How does a binder hold on to a surface where greasy side chains, exposed backbone and charged groups lie side by side? That is the problem posed by this site on the nucleoid-associated protein LEPBI_I3462 from Leptospira. Its helices mix methionines and leucines with acidic and polar residues, while a nearby loop of glycine and alanine offers almost no side chain to grip.

The target sequence is: MGIFDQMKQMREAFSQLGNIKEKQEELQKRLAQIRVTASAGAGMVEVTATADGTLTNLNINPIMFNADDKKMLEDLILSATNEVQRKAKETMAHEMKNVLGFNPSDFEGVFNQFQKDGGFPPV

The binder is a nanobody, which starts as: QVQLQESGGGLVQPGGSLRLSCAASGFSISKNLVYWVRQAPEKGLEWVSTIIVKGGKTYYKDSVKGRFTVSRDNAKNTLYLQMNSLKPEDAAQYYCAKIVQREGGKPTPPEETEYRGQGTQVTVSS

The predicted pose of the binder on its target:
């Protein structure tokens, strides 16, 4: 493999890395717009989050306040919140595959290196 | 040991009536919140009605107010839902539910936060 072939492969790798960065920005925008929902206590508590993990809504059926059981309500909130976070992670993995064309677990090392180094050759 | 058994569902015409029963065992409905929920095709669980343990006050989803009446018989350990003036949109699998009482430790998974029976089907045909 000659010097010109190595330069060509390096340019193609940098082009693909730049494309990944643009898709990462698109992915972040999409994840912030997608909503996932979980409930506990047969719908007495419902929690909504974005696919990037931000909680955006907590709905408590008002009769939980008339039931006068603080520990029960706290447990339902924890249960729904933990489940919605799990759903958000699943959705994020799915969207990363659809937007970036790969599973994050397959490229975790490369992705972490981008965050760590952050640099690209100047344009 | 906690069990809930729903019954009284069936096929009715619009405007008809049904009375659902929820027989509880392994706990007392006089001391534990038990409430009615339903699930229609393509929808999640929907709260319908509750009778509060202390004082016996009743609460209803807006769309069923004036048509449904929740009640209980503590001696029979049974919760009831009288459904009048039934509409096609009331067709669903109806369940009674009890929230799980637990001591500290790990958070409860969502499907383990309640007990429900197998439900009873309400069908409203035109």

Residues are numbered sequentially along each chain, not by an antibody scheme. None of these nanobodies has been made or assayed, so every structure and every effect on binding is a computed prediction. Each step mutates the parent sequence, meaning the best design so far, and is compared with it.

## Step 1: Position 110

What does Pro110→Lys do in the binder's CDR3 loop?

It is expected to reduce affinity sharply. The proline rests against the target's Glu83, whereas the lysine variant cannot be placed on the target with confidence. Lysine might seem a natural partner for glutamate, but the rigid proline ring may matter more by shaping the loop. Pro110 stays.

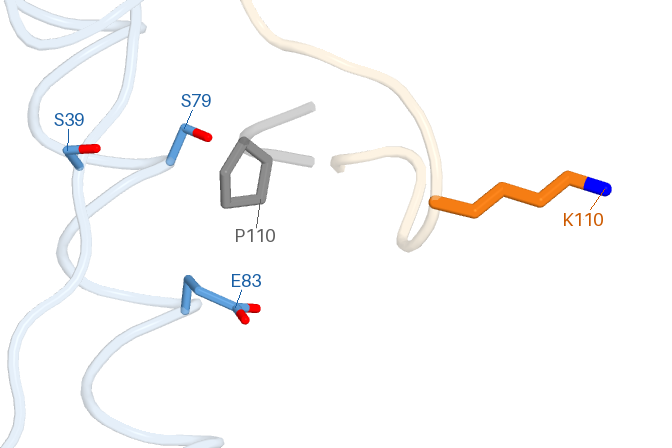
Pro110→Lys is overlaid on the parent's pose, with the old side chain gray, the new one orange, and target residues Ser39, Ser79 and Glu83 blue. In every panel, a dashed line is a polar contact in that particular model; some don't hold up in repeat predictions, and the text doesn't count them.

## Step 2: Position 108

How does Thr108→Leu, also in CDR3, fare?

This mutation is expected to enhance affinity greatly, and it enters the parent sequence. Both residues hydrogen-bond to the target's Ser79 through their backbone, so that contact does not explain the gain.

Elsewhere, the binder's Pro107 now meets target Leu78, its Arg102 approaches the like charge of target Lys71, and its Gln101 loses a hydrogen bond to target Asp69. Leucine may act indirectly, by changing how the loop settles.

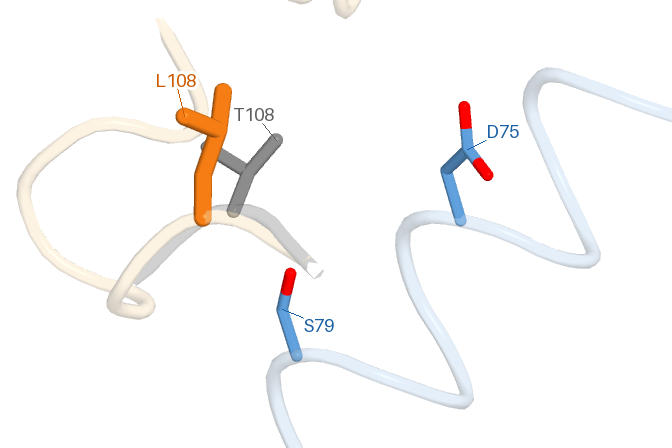
Thr108→Leu is shown with target residues Asp75 and Ser79.

## Step 3: Positions 99, 101 and 110

What if CDR3 takes Ile99→Tyr, Gln101→Trp and Pro110→Phe together?

The trio is expected to reduce affinity severely and is dropped. In the parent, Ile99 nestles among the target's Met64, Met72 and Leu76, Pro110 lies against target Ala40 and Glu83, and Gln101 has no lasting partner. The variant has no reliable binding arrangement. Three aromatic side chains may be too bulky here, though no single mutation can be blamed.

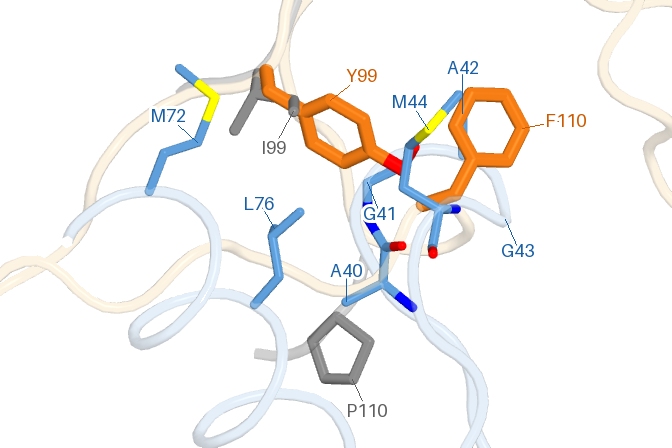
Ile99→Tyr and Pro110→Phe are overlaid on the parent's pose, near target residues Ala40 to Met44, Met72 and Leu76.

## Step 4: Positions 99, 110 and 113

How do the CDR3 mutations Ile99→Leu, Pro110→Ser and Thr113→Asp combine?

A large reduction in affinity is expected, so the parent stands. Besides altering the packing residues at 99 and 110, this set replaces a threonine that touches the target's Ala40 and Leu76 and hydrogen-bonds to its Gly41 backbone. No trustworthy pose emerges. A looser loop or a carboxylate beside nonpolar surface could be responsible, but the effects cannot be separated.

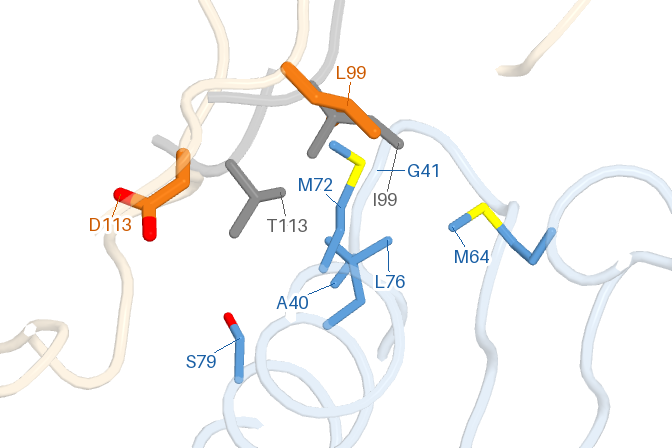
Ile99→Leu and Thr113→Asp appear with target residues Ala40, Gly41, Met64, Met72, Leu76 and Ser79.

## Step 5: Position 107

What follows from Pro107→Leu in CDR3?

Affinity is expected to fall, and proline is kept. Where proline touches only the target's Leu78, leucine also reaches its Asp75 and Ser79, and the binder's Gln101 and Pro110 gain contacts too. The wider footprint does not explain the loss. Perhaps the backbone restraint of proline is worth more than the extra packing.

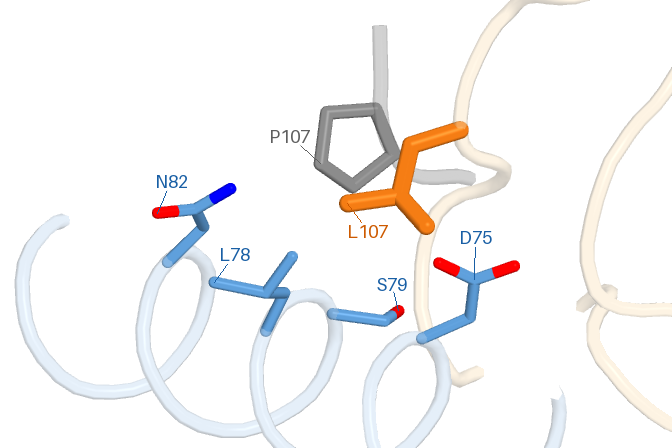
Pro107→Leu is drawn beside target residues Asp75, Leu78, Ser79 and Asn82.

## Step 6: Position 114

What is the effect of Glu114→Ile, late in CDR3?

It is expected to enhance affinity and is carried forward. Glutamate lies against the target's Gly41 and Ala42 and hydrogen-bonds to the Ala42 backbone. Isoleucine keeps only the Gly41 contact, and the binder's Trp47, Tyr59 and Thr113 also lose some packing.

The contacts alone do not account for the gain. One possibility is that stripping water from a carboxylate beside this uncharged loop costs more than the hydrogen bond repays.

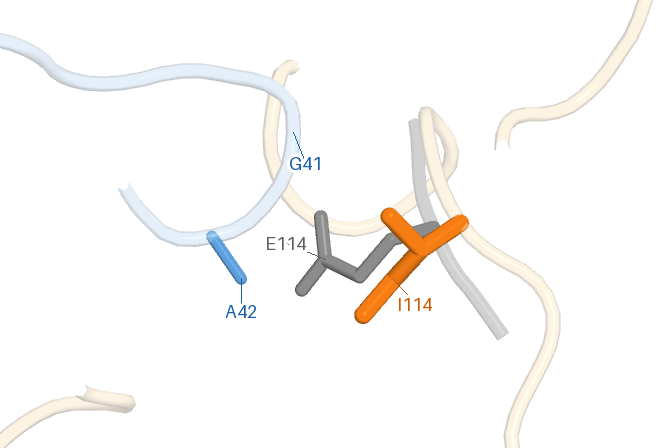
Glu114→Ile is shown with target residues Gly41 and Ala42.

## Step 7: Position 35

How does the binder respond to Tyr35→Asp in CDR1?

The change is expected to reduce affinity, so tyrosine remains. Tyrosine leans on the target's Met44 and hydrogen-bonds to its Gly41 backbone. Aspartate still touches Met44 but loses the bond, probably because it is too short. The binder's Ile99 also parts from target Met64, although Ile114 picks up target Ala42.

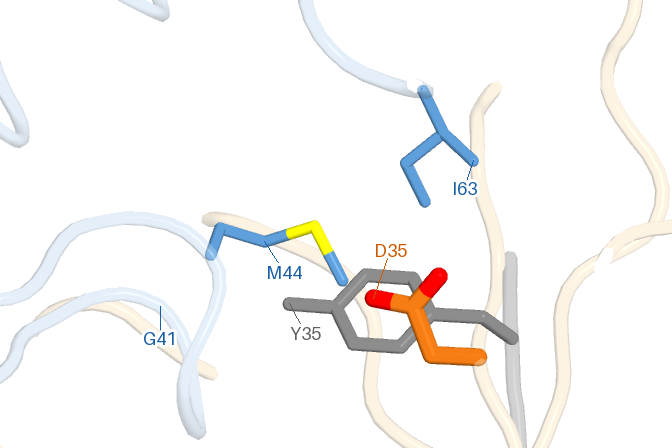
Tyr35→Asp appears beside target residues Gly41, Met44 and Ile63.

## Step 8: Positions 35, 102 and 114

What about Tyr35→Gln in CDR1, with Arg102→Lys and Ile114→Asn in CDR3?

Together they are expected to reduce affinity greatly, and none is kept. Gln35 retains the target's Met44 but lacks the hydrogen bond to its Gly41. Lys102 only grazes target Asp75, with which arginine forms a salt bridge, and Asn114 trades packing against target Gly41 for a faint touch on Ala42. The binder's Ile99 again loses target Met64. Several contacts weaken at once, so each mutation's share is unknown.

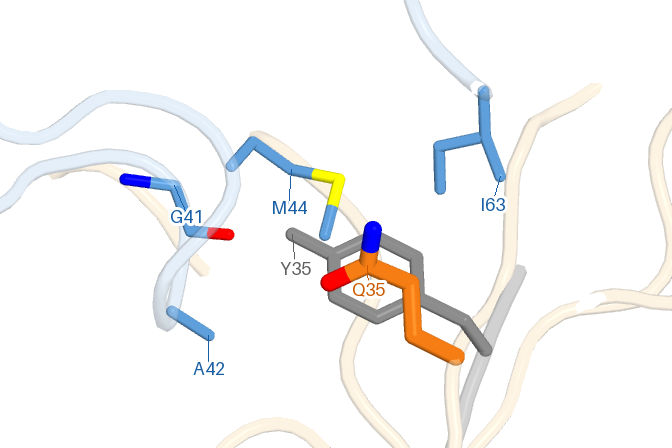
Tyr35→Gln is drawn with target residues Gly41, Ala42, Met44 and Ile63.

## Step 9: Position 102

What does Arg102→Tyr do in CDR3?

Reduced affinity is expected, and the parent keeps arginine. That residue sits close to the target's positive Lys71, but also lies along its Asp75 and forms a salt bridge with it. Tyrosine scarcely reaches either. The ion pair seems to outweigh any repulsion from the neighboring lysine.

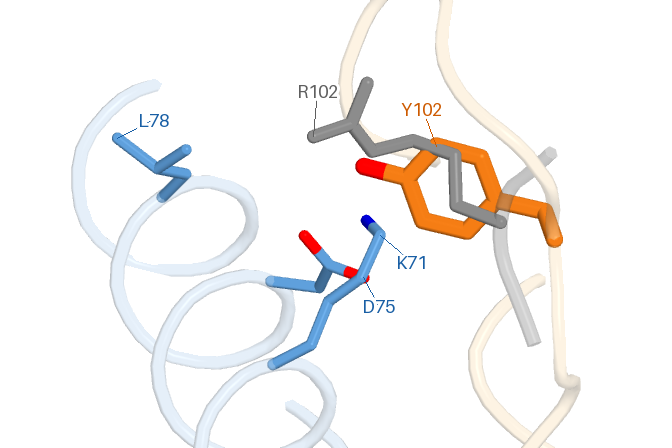
Arg102→Tyr is shown near target residues Lys71, Asp75 and Leu78.

## Step 10: Position 113

How does Thr113→Lys in CDR3 turn out?

It is expected to reduce affinity steeply and is set aside. Threonine hydrogen-bonds to the target's Gly41 backbone while touching its Leu76. Lysine does neither and merely brushes target Ser79, and the binder's Ile99 loses target Met64. A compact residue with both a hydroxyl and a methyl group appears to suit this partly polar spot better than a long, charged one.

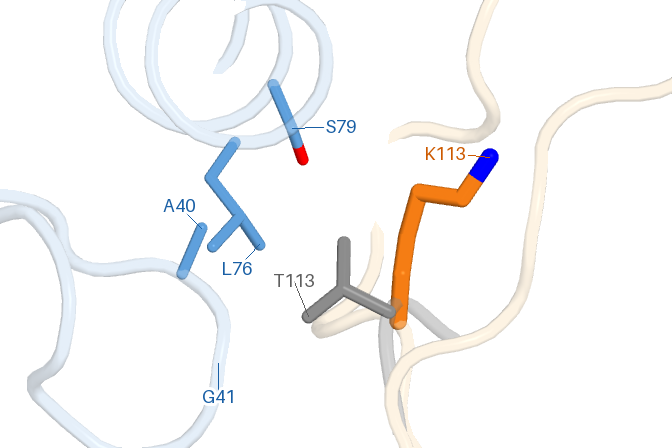
Thr113→Lys appears with target residues Ala40, Gly41, Leu76 and Ser79.

## Step 11: Position 59

What comes of Tyr59→Leu in CDR2?

Affinity is expected to stay about the same, and the parent is unchanged. Both side chains rest on the target's Ile63, but only tyrosine hydrogen-bonds to its Asn66. That bond apparently adds little, as often happens when water can satisfy the same groups.

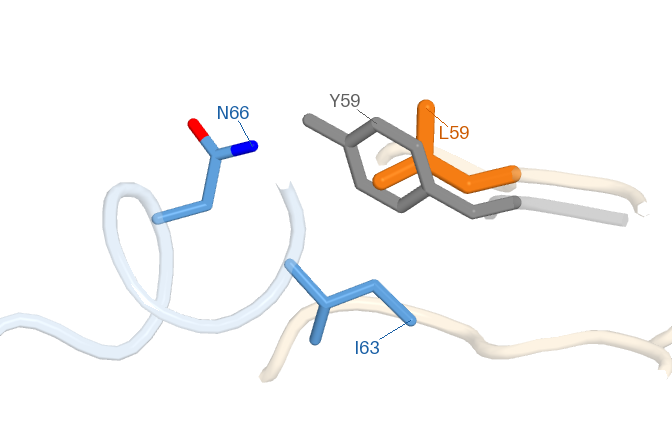
Tyr59→Leu is drawn beside target residues Ile63 and Asn66.

## Step 12: Positions 52, 99 and 101

What if Ile52→Ser in CDR2 accompanies Ile99→Leu and Gln101→Arg in CDR3?

The combination is expected to enhance affinity, and all three join the parent sequence. Unlike the unengaged glutamine, Arg101 forms a salt bridge with the target's Asp69 and lies against its Met72. Leu99 preserves the contacts with target Met64, Met72 and Leu76. Ser52 largely gives up isoleucine's contact with target Asn66, while the binder's Leu33 now reaches target Ile63.

The new salt bridge is a plausible source of the gain, but no variant isolates it.

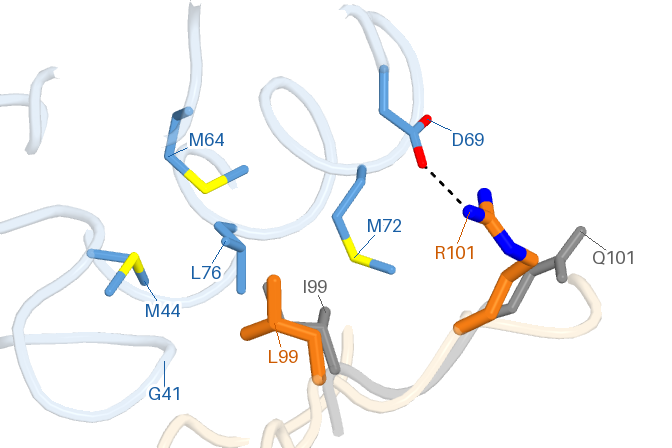
Ile99→Leu and Gln101→Arg are shown with target residues including Met64, Asp69, Met72 and Leu76.

## Step 13: Position 107

How does Pro107→Glu in CDR3 compare with the parent?

Glutamate is expected to reduce affinity and is not adopted. It makes a hydrogen bond to the target's Asn82 but gives up proline's packing against target Leu78. Since leucine keeps that packing and still falls short, the shared cost may be the loss of proline's stiff ring.

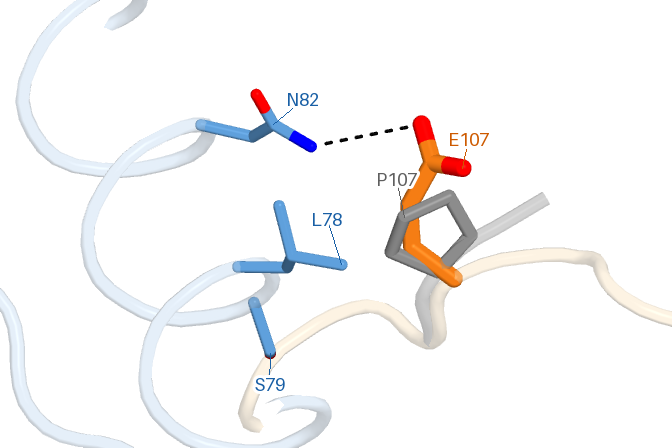
Pro107→Glu appears near target residues Leu78, Ser79 and Asn82.

## Step 14: Position 99

What happens with Leu99→Ser in CDR3?

The expected result is greatly reduced affinity, so leucine stays. Leucine spans the target's Met64, Met72 and Leu76, whereas serine reaches only Met72. A small polar side chain probably leaves this hydrophobic patch poorly covered.

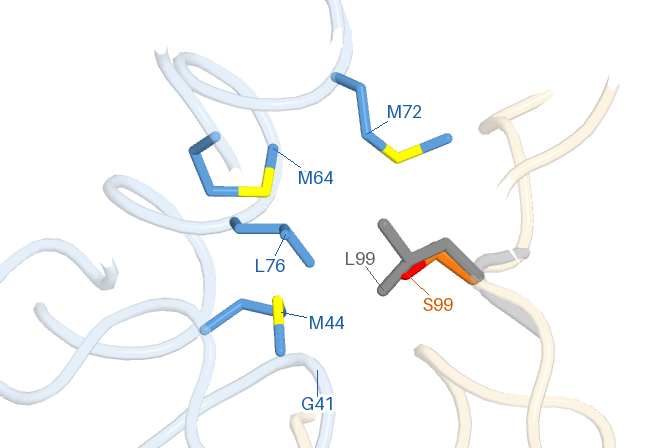
Leu99→Ser is drawn among target residues Gly41, Met44, Met64, Met72 and Leu76.

## Step 15: Position 52

What is the effect of Ser52→Gly in CDR2?

No appreciable change in affinity is expected, and serine is retained. Both residues only skim the target's Ile63 and Asn66, so removing the side chain seems to take little from the interface.

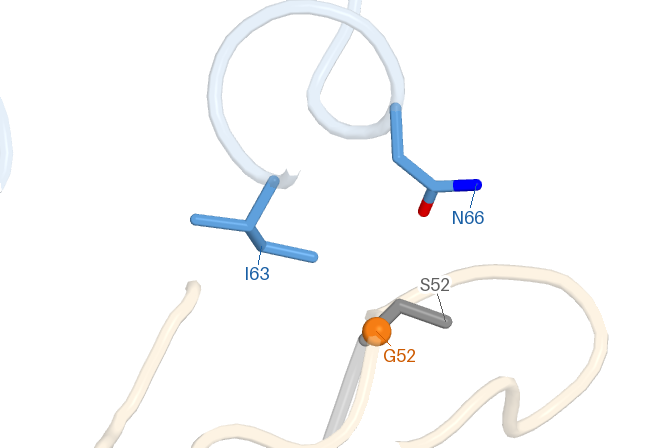
Ser52→Gly is shown beside target residues Ile63 and Asn66.

## Step 16: Position 113

Where does Thr113→Arg in CDR3 lead?

It is expected to reduce affinity, leaving threonine in place. Arginine lies against the target's Leu76 and Ser79 but lacks the hydrogen bond to its Gly41 backbone, and the binder's Ile114 loses touch with that glycine too. As with lysine, a long side chain seems to spoil the fit against this loop. Keeping the Leu76 contact may be why the penalty is milder here.

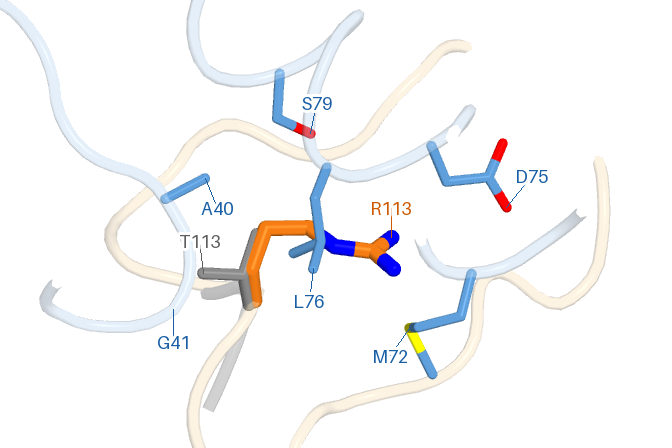
Thr113→Arg appears with target residues including Ala40, Gly41, Leu76 and Ser79.

## Step 17: Position 99

How does Leu99→Pro in CDR3 fare?

Proline is expected to reduce affinity and is not kept. It holds on to the target's Met72 but not its Met64 or Leu76, and the binder's Arg101 slips off Met72. The ring is probably too short to span the patch, though its nonpolar character may explain why it costs less than serine.

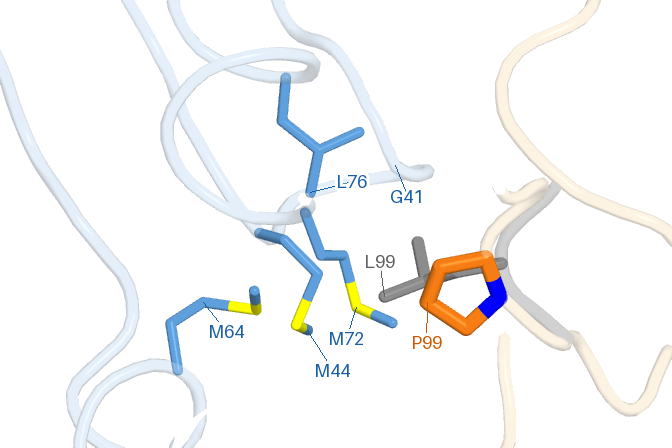
Leu99→Pro is drawn with target residues Gly41, Met44, Met64, Met72 and Leu76.

## The resulting design

The best design overall carries Ile52→Ser, Ile99→Leu, Gln101→Arg, Thr108→Leu and Glu114→Ile. It has a confidently modelled interface, and its mutations together are expected to enhance affinity greatly over the start.

Its sequence is: QVQLQESGGGLVQPGGSLRLSCAASGFSISKNLVYWVRQAPEKGLEWVSTISVKGGKTYYKDSVKGRFTVSRDNAKNTLYLQMNSLKPEDAAQYYCAKLVRREGGKPLPPEETIYRGQGTQVTVSS

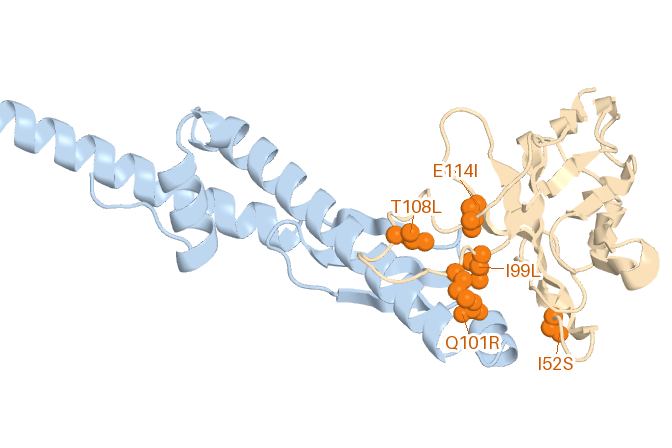
The whole complex is shown with the target pale blue, the binder pale orange, and side chains that differ from the start as orange spheres.

## What does this target want from a binder?

The predictions favor an interface carried mainly by CDR3. At binder position 99, they call for leucine or isoleucine to cover the target's Met64, Met72 and Leu76. They favor Tyr35 and Thr113 for hydrogen bonds to the target's Gly41 backbone, and Arg102 for a salt bridge to its Asp75. Arg101 pairs with target Asp69, although its benefit is seen only alongside other mutations.

Proline is preferred at binder positions 107 and 110, leucine over threonine at 108, and isoleucine over glutamate at 114. CDR2 looks more forgiving, accepting serine or glycine at 52 and tyrosine or leucine at 59.

The predictions argue against shrinking binder residue 99, putting a long positive side chain at 113, swapping Tyr35 for a short polar residue, or replacing either of those prolines. Added contacts alone are a poor guide, since a variant can touch more of this target and still be predicted to bind less tightly.